How does a small protein grip a mostly helical surface where greasy side chains lie right beside charged ones? That is the problem posed by this site on a RelE family toxin from Bacteroidota: a binder has to cover the nonpolar patches while giving any charges it buries suitable partners. Everything said here about binding comes from computed structures and outcomes, not from measurements.

The target: MKVKWAHKAKIDYVDTLSYWKDRNGSTLYPQKIDTAVLKLEKEIAANPYFLAKYNNNLNLYRRSLMRGKYYLYYHIDEYNGVITIARFRSARQIPL

The starting design, an 88-residue minibinder: NPSPEEIERNKAFIKEVLGMTADEFEKLLEKGIEEAPKMSSSEAKSLVDVLKEALRQQVASMEDISMADIFKLFQLLMQILDIYLAMQ

The two are predicted to dock like this:
């Protein structure tokens, strides 16, 4: 299926990368996040329901990355064949 | 460490991919370069925050940008900022 990122999810992602660059003074950890996100995006595109947890209140699926440090939240539109990444959040943030 | 030629090629890439006007992006970079020799560490941090916000807004406005291109843009901006701050 095709994967797209919502406006807010792109902001979430950039904010996370910037936070760690500022804190660490390098893009090494941001690079690890990027690698993990791209890998999980491909996995979701191939098998959208695999290892996903569903939140009924939000109508979103959730998968973790980097041993549970981050979550991708996404909507699955089977009719149009589109997955939309709605949020990218740290596990340290308050749950959606 | 990027050369001046690499910086110029990277500016052209950002302009082409993002649709940002040359004036908007160049004003952000020129503001940073012009202000650096006169800045305290607090002022340099504020400039970094302005450039990060510009990246954030540009990424948010683009409907079809890939996540790989977002990361390339992030890396490019951070490399430019690192060079800029090192010149102090």
């Amino acid at each position: 299926m095709k994967v797209k990122w919502a406006h807010k999810a792109k902001i979430d992602y950039v904010d996370t990368l910037s936070y760690w660059k500022d804190r660490n003074g390098s893009t090494l950890y941001p690079q690890k996040i990027d690698t993990a996100v791209l890998k999980l995006e491909k996995e979701i595109a191939a098998n959208p329901y695999f290892l996903a947890k569903y939140n009924n209140n939000l109508n979103l699926y959730r998968r973790s990355l980097m041993r549970g440090k981050y979550y991708l939240y996404y909507h699955i539109d089977e009719y149009n064949g589109v997955i939309t990444i709605a949020r990218f959040r740290s596990a340290r943030q308050i749950p959606l | 460490n990027p050369s001046p030629e690499e910086i110029e090629r990277n500016k052209a890439f950002i302009k082409e991919v993002l649709g940002m006007t040359a004036d908007e992006f160049e004003k952000l970079l020129e503001k940073g370069i012009e202000e650096a020799p006169k800045m305290s560490s607090s002022e340099a941090k504020s400039l970094v925050d302005v450039l990060k916000e510009a990246l954030r807004q540009q990424v948010a406005s683009m409907e079809d940008i890939s996540m790989a291109d977002i990361f390339k843009l992030f890396q490019l901006l951070m490399q430019i900022l690192d060079i800029y701050l090192a010149m102090q």

The binder meets the target through its third and fourth helices and the loop between them. Each step mutates the running best and is compared with it. Mutated residues always belong to the binder.

## Step 1: Position 67

What does Met67→Trp do in helix 4? It is predicted to weaken binding. Methionine rests against the target's Trp5 and Tyr13, whereas the variant yields no reliable placement. A rigid double ring may fit poorly where a flexible chain could adapt.

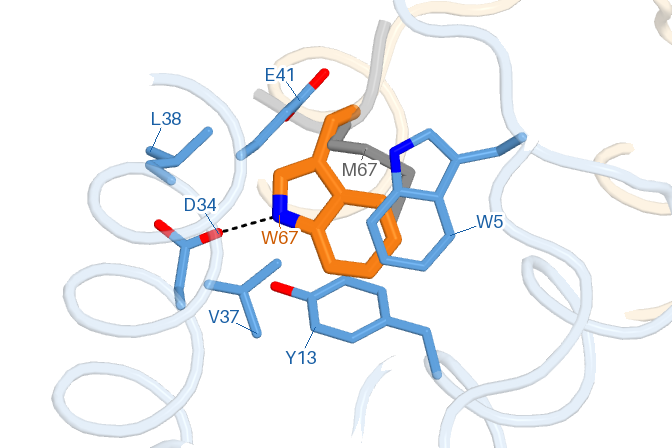
Met67→Trp near target Trp5 and Tyr13, with the old side chain gray, the new one orange and target residues blue. The close-ups each come from a single predicted structure, whose polar contacts are dashed; only those that persist from model to model count as bonds in the text.

## Step 2: Positions 56 and 59

How does helix 3 take Arg56→His + Val59→Tyr? Predicted binding weakens. Arg56 lies against the target's Ile11 and forms a salt bridge with Asp15, while Val59 touches Lys10 and Val14. Histidine is shorter and mostly neutral, and tyrosine is much bulkier than valine. Either could be responsible, and the variant's pose is too uncertain to say.

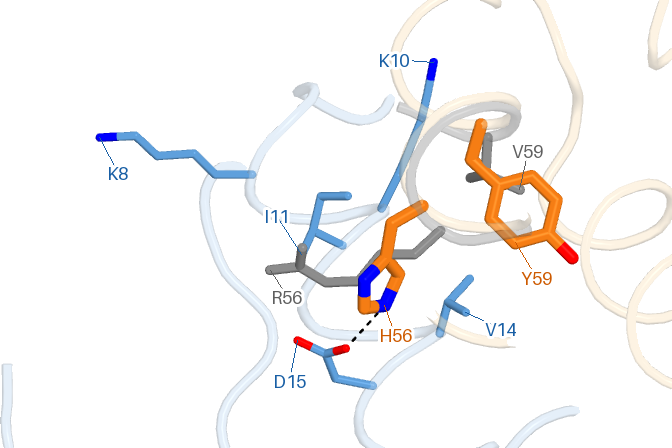
Arg56→His + Val59→Tyr beside target Lys10, Ile11, Val14 and Asp15.

## Step 3: Positions 68 and 70

What about Ala68→His + Ile70→Met in helix 4? Predicted binding is essentially unchanged. Alanine only grazes the target's Leu38, but histidine settles against it and hydrogen-bonds to Asp34. Position 70 keeps target Tyr13 and trades Lys10 for Val14. Added contacts need not add up to a gain, and the starting design stays the running best.

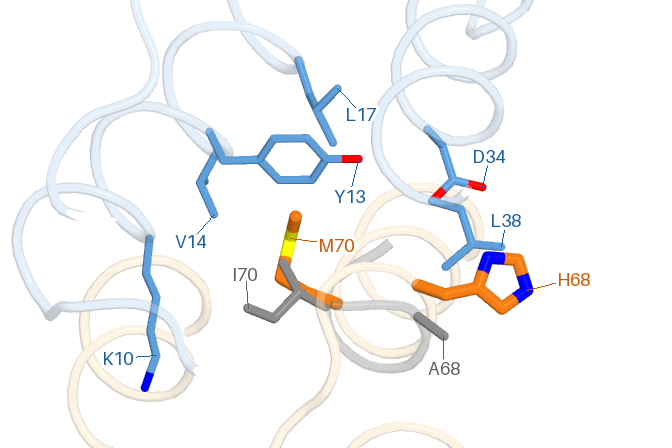
Ala68→His + Ile70→Met with target Lys10, Tyr13, Val14, Asp34 and Leu38.

## Step 4: Positions 56 and 70

And if the pair is Arg56→Asp + Ile70→Met? This is predicted to weaken binding, and the complex cannot be placed with confidence. Aspartate would put a negative charge near the target's Asp15, arginine's former partner. Since Met70 appeared in the neutral pair above, the charge reversal is the likelier cause.

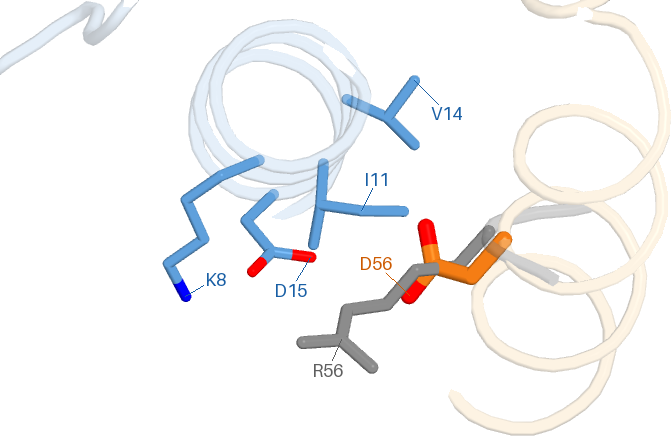
Arg56→Asp near target Ile11 and Asp15.

## Step 5: Position 74

What follows from Phe74→Glu? Predicted binding weakens sharply. In helix 4, the phenylalanine ring covers the target's Leu17, Ser18, Lys21, Thr27 and Pro30. No dependable pose emerges for glutamate, but burying a charge against this largely uncharged patch is probably costly, even with a lysine nearby.

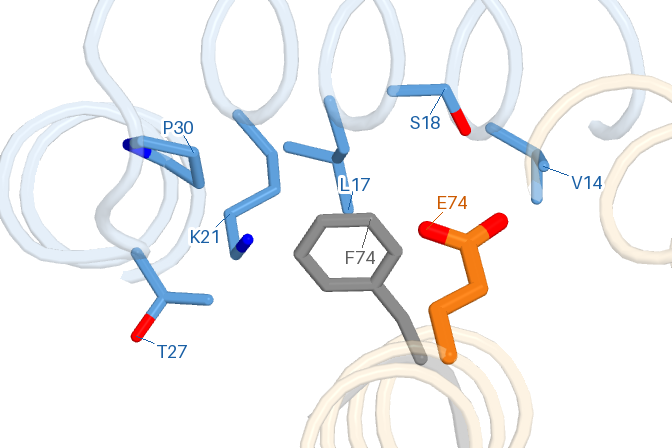
Phe74→Glu, overlaid on the earlier pose, among target Leu17, Ser18, Lys21, Thr27 and Pro30.

## Step 6: Positions 55 and 56

How does Leu55→Gln + Arg56→Glu fare? The pair is predicted to weaken binding, again leaving the pose unresolved. Glutamine replaces a greasy contact with the target's Val14, and glutamate replaces the partner of Asp15 with a like charge. Every variant lacking Arg56 has done worse, though each carries a second mutation.

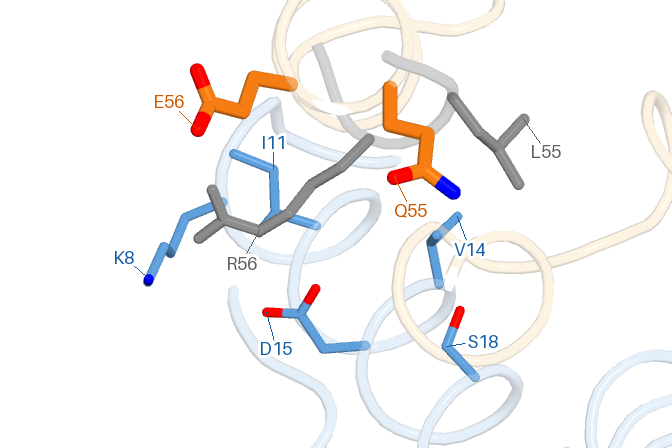
Leu55→Gln + Arg56→Glu, overlaid on the earlier pose, near target Ile11, Val14 and Asp15.

## Step 7: Positions 43 and 82

What happens when Glu43→Gln + Asp82→Asn turns acids into amides? The model expects weaker binding and offers no firm pose. Glu43, in helix 3, has no stable contact with the target, while Asp82, in helix 4, forms a salt bridge with target Lys21. Losing that pairing is the more obvious suspect.

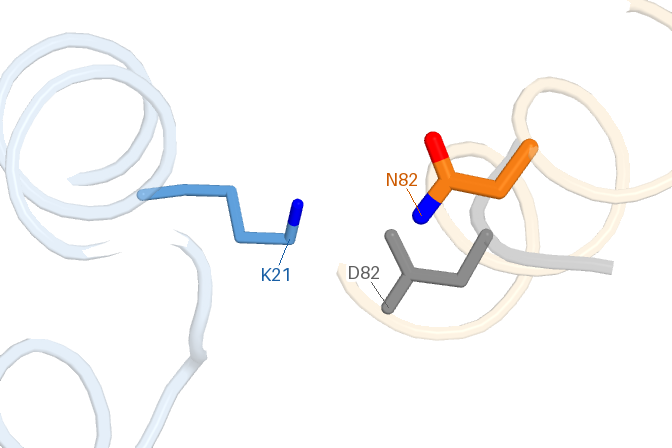
Asp82→Asn beside target Lys21.

## Step 8: Position 63

What does Glu63→Pro do in the loop? It is predicted to strengthen binding greatly, and becomes the running best. The contacts do not explain this: both residues merely brush the target's Lys10, and the binder's Phe74 actually loses touch with Lys21 and Thr27. Proline restricts the backbone, so it may hold the loop in a useful shape.

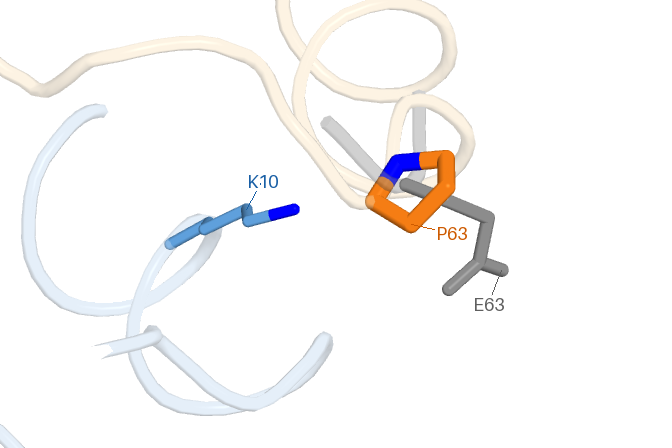
Glu63→Pro next to target Lys10.

## Step 9: Positions 62 and 74

With proline in place, what comes of Met62→Glu + Phe74→Ile? Predicted binding strengthens, and both mutations are carried forward. The pose shifts. Loop position 62 gives up its backbone hydrogen bond to the target's Lys10 and only skims His7, which now bonds to the backbone of binder Val59.

Ile74 keeps target Leu17 but exchanges Ser18 and Pro30 for Tyr13 and Val14, all plausible company for a nonpolar side chain. The binder's Lys52 also loses a salt bridge to target Asp22. With so much moving, neither mutation can claim the gain alone.

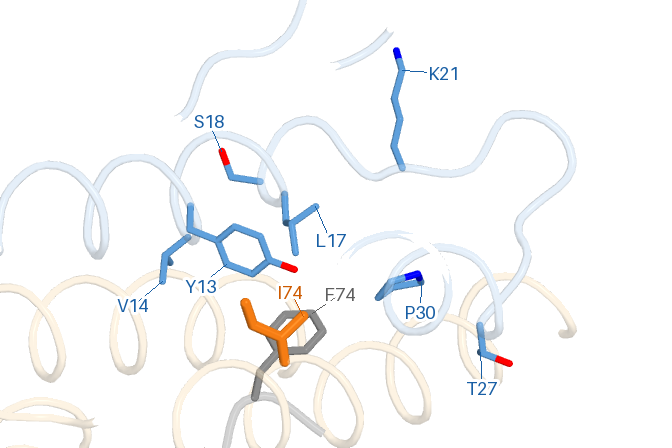
Phe74→Ile with target Tyr13, Val14, Leu17, Ser18 and Pro30.

## Step 10: Positions 67 and 74

Where does Met67→Ile + Ile74→Trp lead? It is predicted to strengthen binding, giving a new running best. The pose shifts again. Ile67 keeps the target's Trp5 and Tyr13 and reaches Leu38 in place of Lys10. Trp74 spreads across target Leu17, Ser18, Lys21, Thr27 and Pro30 and hydrogen-bonds to Ser18, as suits a broad ring with a polar NH.

The backbones of binder Val59, Ala60 and Glu62 now hydrogen-bond to target Lys10. The gain belongs to the two mutations together.

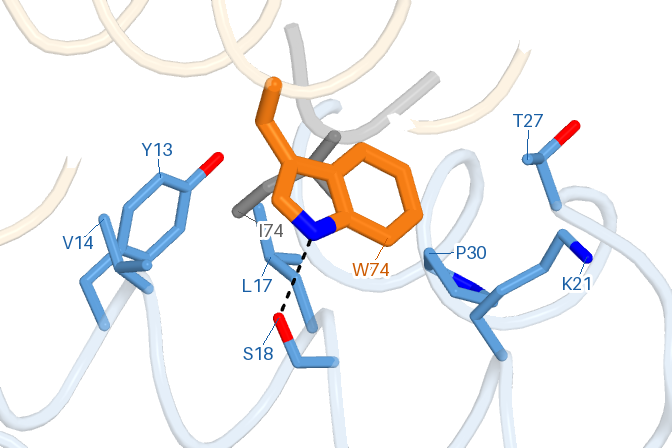
Ile74→Trp among target Leu17, Ser18, Lys21, Thr27 and Pro30.

## Step 11: Positions 60 and 74

What is the effect of Ala60→Ser + Trp74→Phe? Binding is predicted to weaken. In helix 3, serine hydrogen-bonds to the target's His7 but loses alanine's nonpolar contacts with His7 and Ile11. Phenylalanine covers most of tryptophan's patch but cannot bond to Ser18. The backbone bonds to target Lys10 also disappear, so the cost may be spread across both helices.

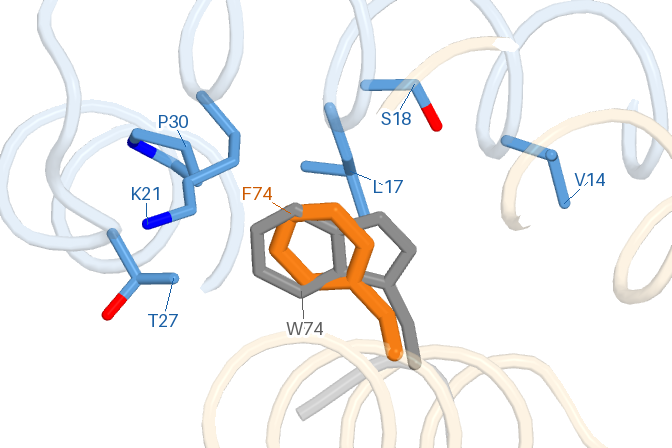
Trp74→Phe with target Leu17, Ser18, Lys21, Thr27 and Pro30.

## Step 12: Position 71

How does helix 4 respond to Phe71→Lys? Predicted binding falls steeply. Phenylalanine sits against the target's Leu17, Pro30, Gln31 and Asp34. Lysine instead lies along Tyr13 and forms a salt bridge with Glu41, while the pose shifts and binder Val59 and Ala60 lose their backbone bonds to target Lys10. The new ion pair apparently cannot repay the lost ring.

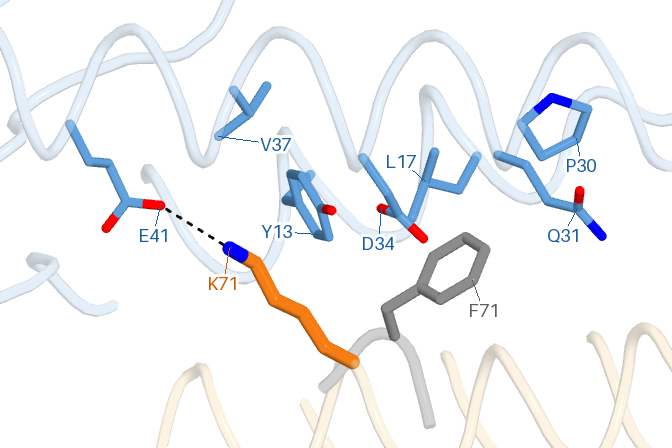
Phe71→Lys with target Tyr13, Leu17, Pro30, Gln31, Asp34 and Glu41.

## Step 13: Position 75

What about Gln75→Phe, one helical turn along? It is predicted to weaken binding. Glutamine hardly meets the target's Gln31, while phenylalanine makes contact with Thr27, and binder Val59 gains a contact with target Val14. These additions leave the decline unexplained, although this polar spot may be a poor home for a greasy ring.

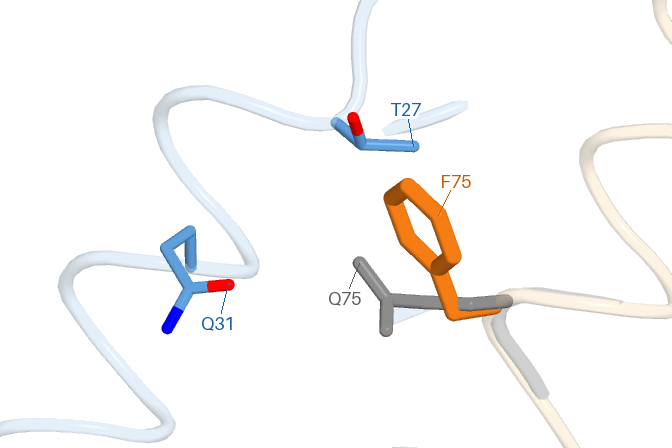
Gln75→Phe near target Thr27 and Gln31.

## Step 14: Positions 62 and 78

How does Glu62→Leu + Met78→Lys turn out? The prediction is for much weaker binding. Leu62 retains the backbone bond to the target's Lys10, but removes a negative charge near it. In helix 4, Lys78 loses methionine's contact with target Thr27 and sets a positive charge against Lys21. Both changes could worsen the electrostatics, and their effects cannot be separated.

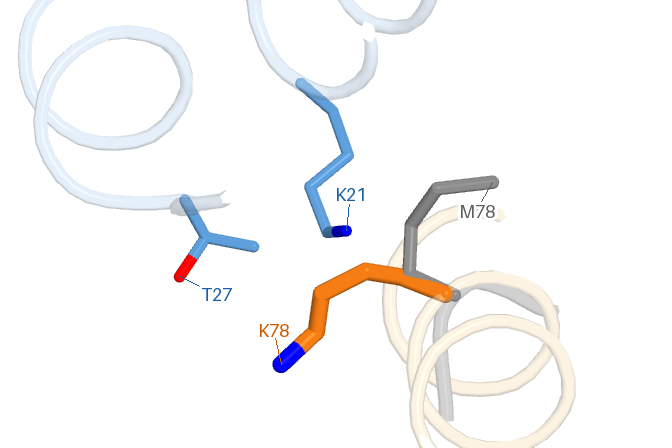
Met78→Lys beside target Lys21 and Thr27.

## Step 15: Position 82

What does Asp82→Asn do by itself? Predicted binding weakens. The salt bridge with the target's Lys21 becomes a hydrogen bond from a neutral amide. Because the side chains are so similar in size, the charge itself seems to matter, which also fits step 7.

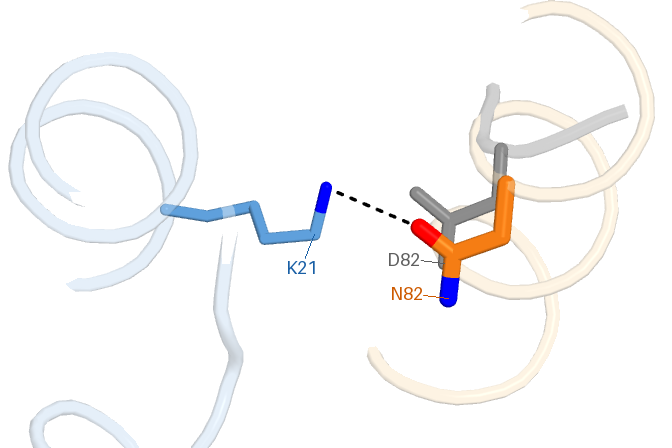
Asp82→Asn with target Lys21.

## Step 16: Positions 67 and 71

What results from trimming side chains with Ile67→Val + Phe71→Ala? This is predicted to weaken binding greatly. Valine keeps the target's Trp5 and Tyr13, swapping Leu38 for Val37. Alanine abandons the ring's patch and makes only glancing contact with target Tyr13 and Asp34. Given step 12, the missing ring is probably the main cost, though valine may contribute.

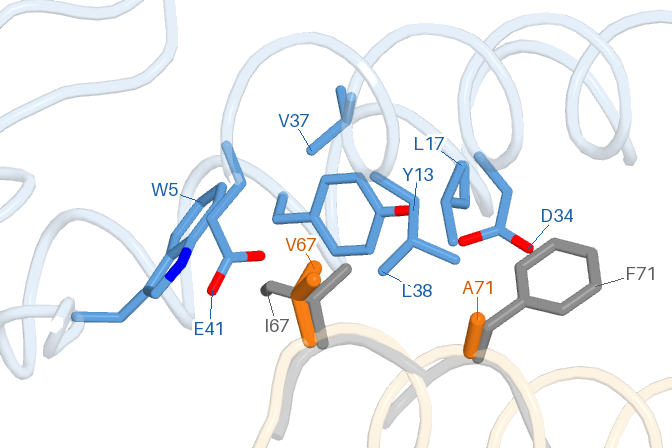
Ile67→Val + Phe71→Ala with target Trp5, Tyr13, Leu17, Asp34, Val37 and Leu38.

## What this target wants

The overall best is the design from step 10, carrying Met62→Glu + Glu63→Pro + Met67→Ile + Phe74→Trp. Its interface is confidently modelled, and it is predicted to bind far more strongly than the start.

Its sequence: NPSPEEIERNKAFIKEVLGMTADEFEKLLEKGIEEAPKMSSSEAKSLVDVLKEALRQQVASEPDISIADIFKLWQLLMQILDIYLAMQ

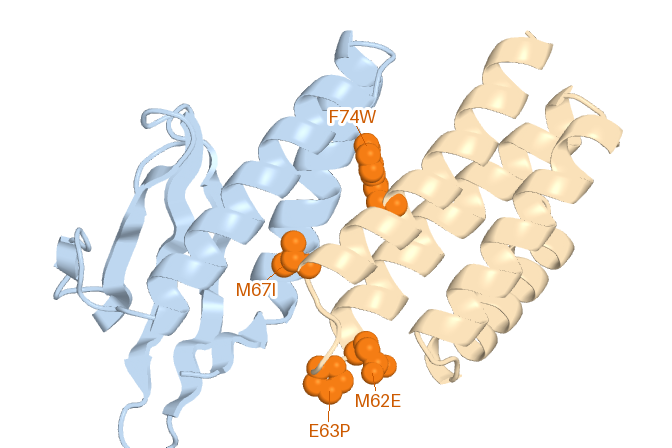
The whole final complex, with the target pale blue, the binder pale orange and side chains that differ from the start as orange spheres.

The predictions favor a nonpolar face on helix 4. Phe71 supplies a ring over the target's Leu17 and Pro30, and position 74 needs a hydrophobic side chain, with tryptophan in the best combination also bonding to target Ser18. Medium-sized nonpolar residues complete the face: Ile67 and Ile70 by target Tyr13, and Met78 by Lys21 and Thr27.

Around that face, they favor opposite charges, with binder Arg56 facing target Asp15 and binder Asp82 facing Lys21. Proline at 63 gives the clearest single gain, in a design where the backbones of Val59, Ala60 and Glu62 ultimately bond to target Lys10.

They disfavor a charge at 71 or 74, tryptophan at 67, phenylalanine at 75 and a neutral amide at 82. On the less certain evidence of paired mutations, it is also best to avoid shrinking 71, or placing an acid at 56 or a lysine at 78.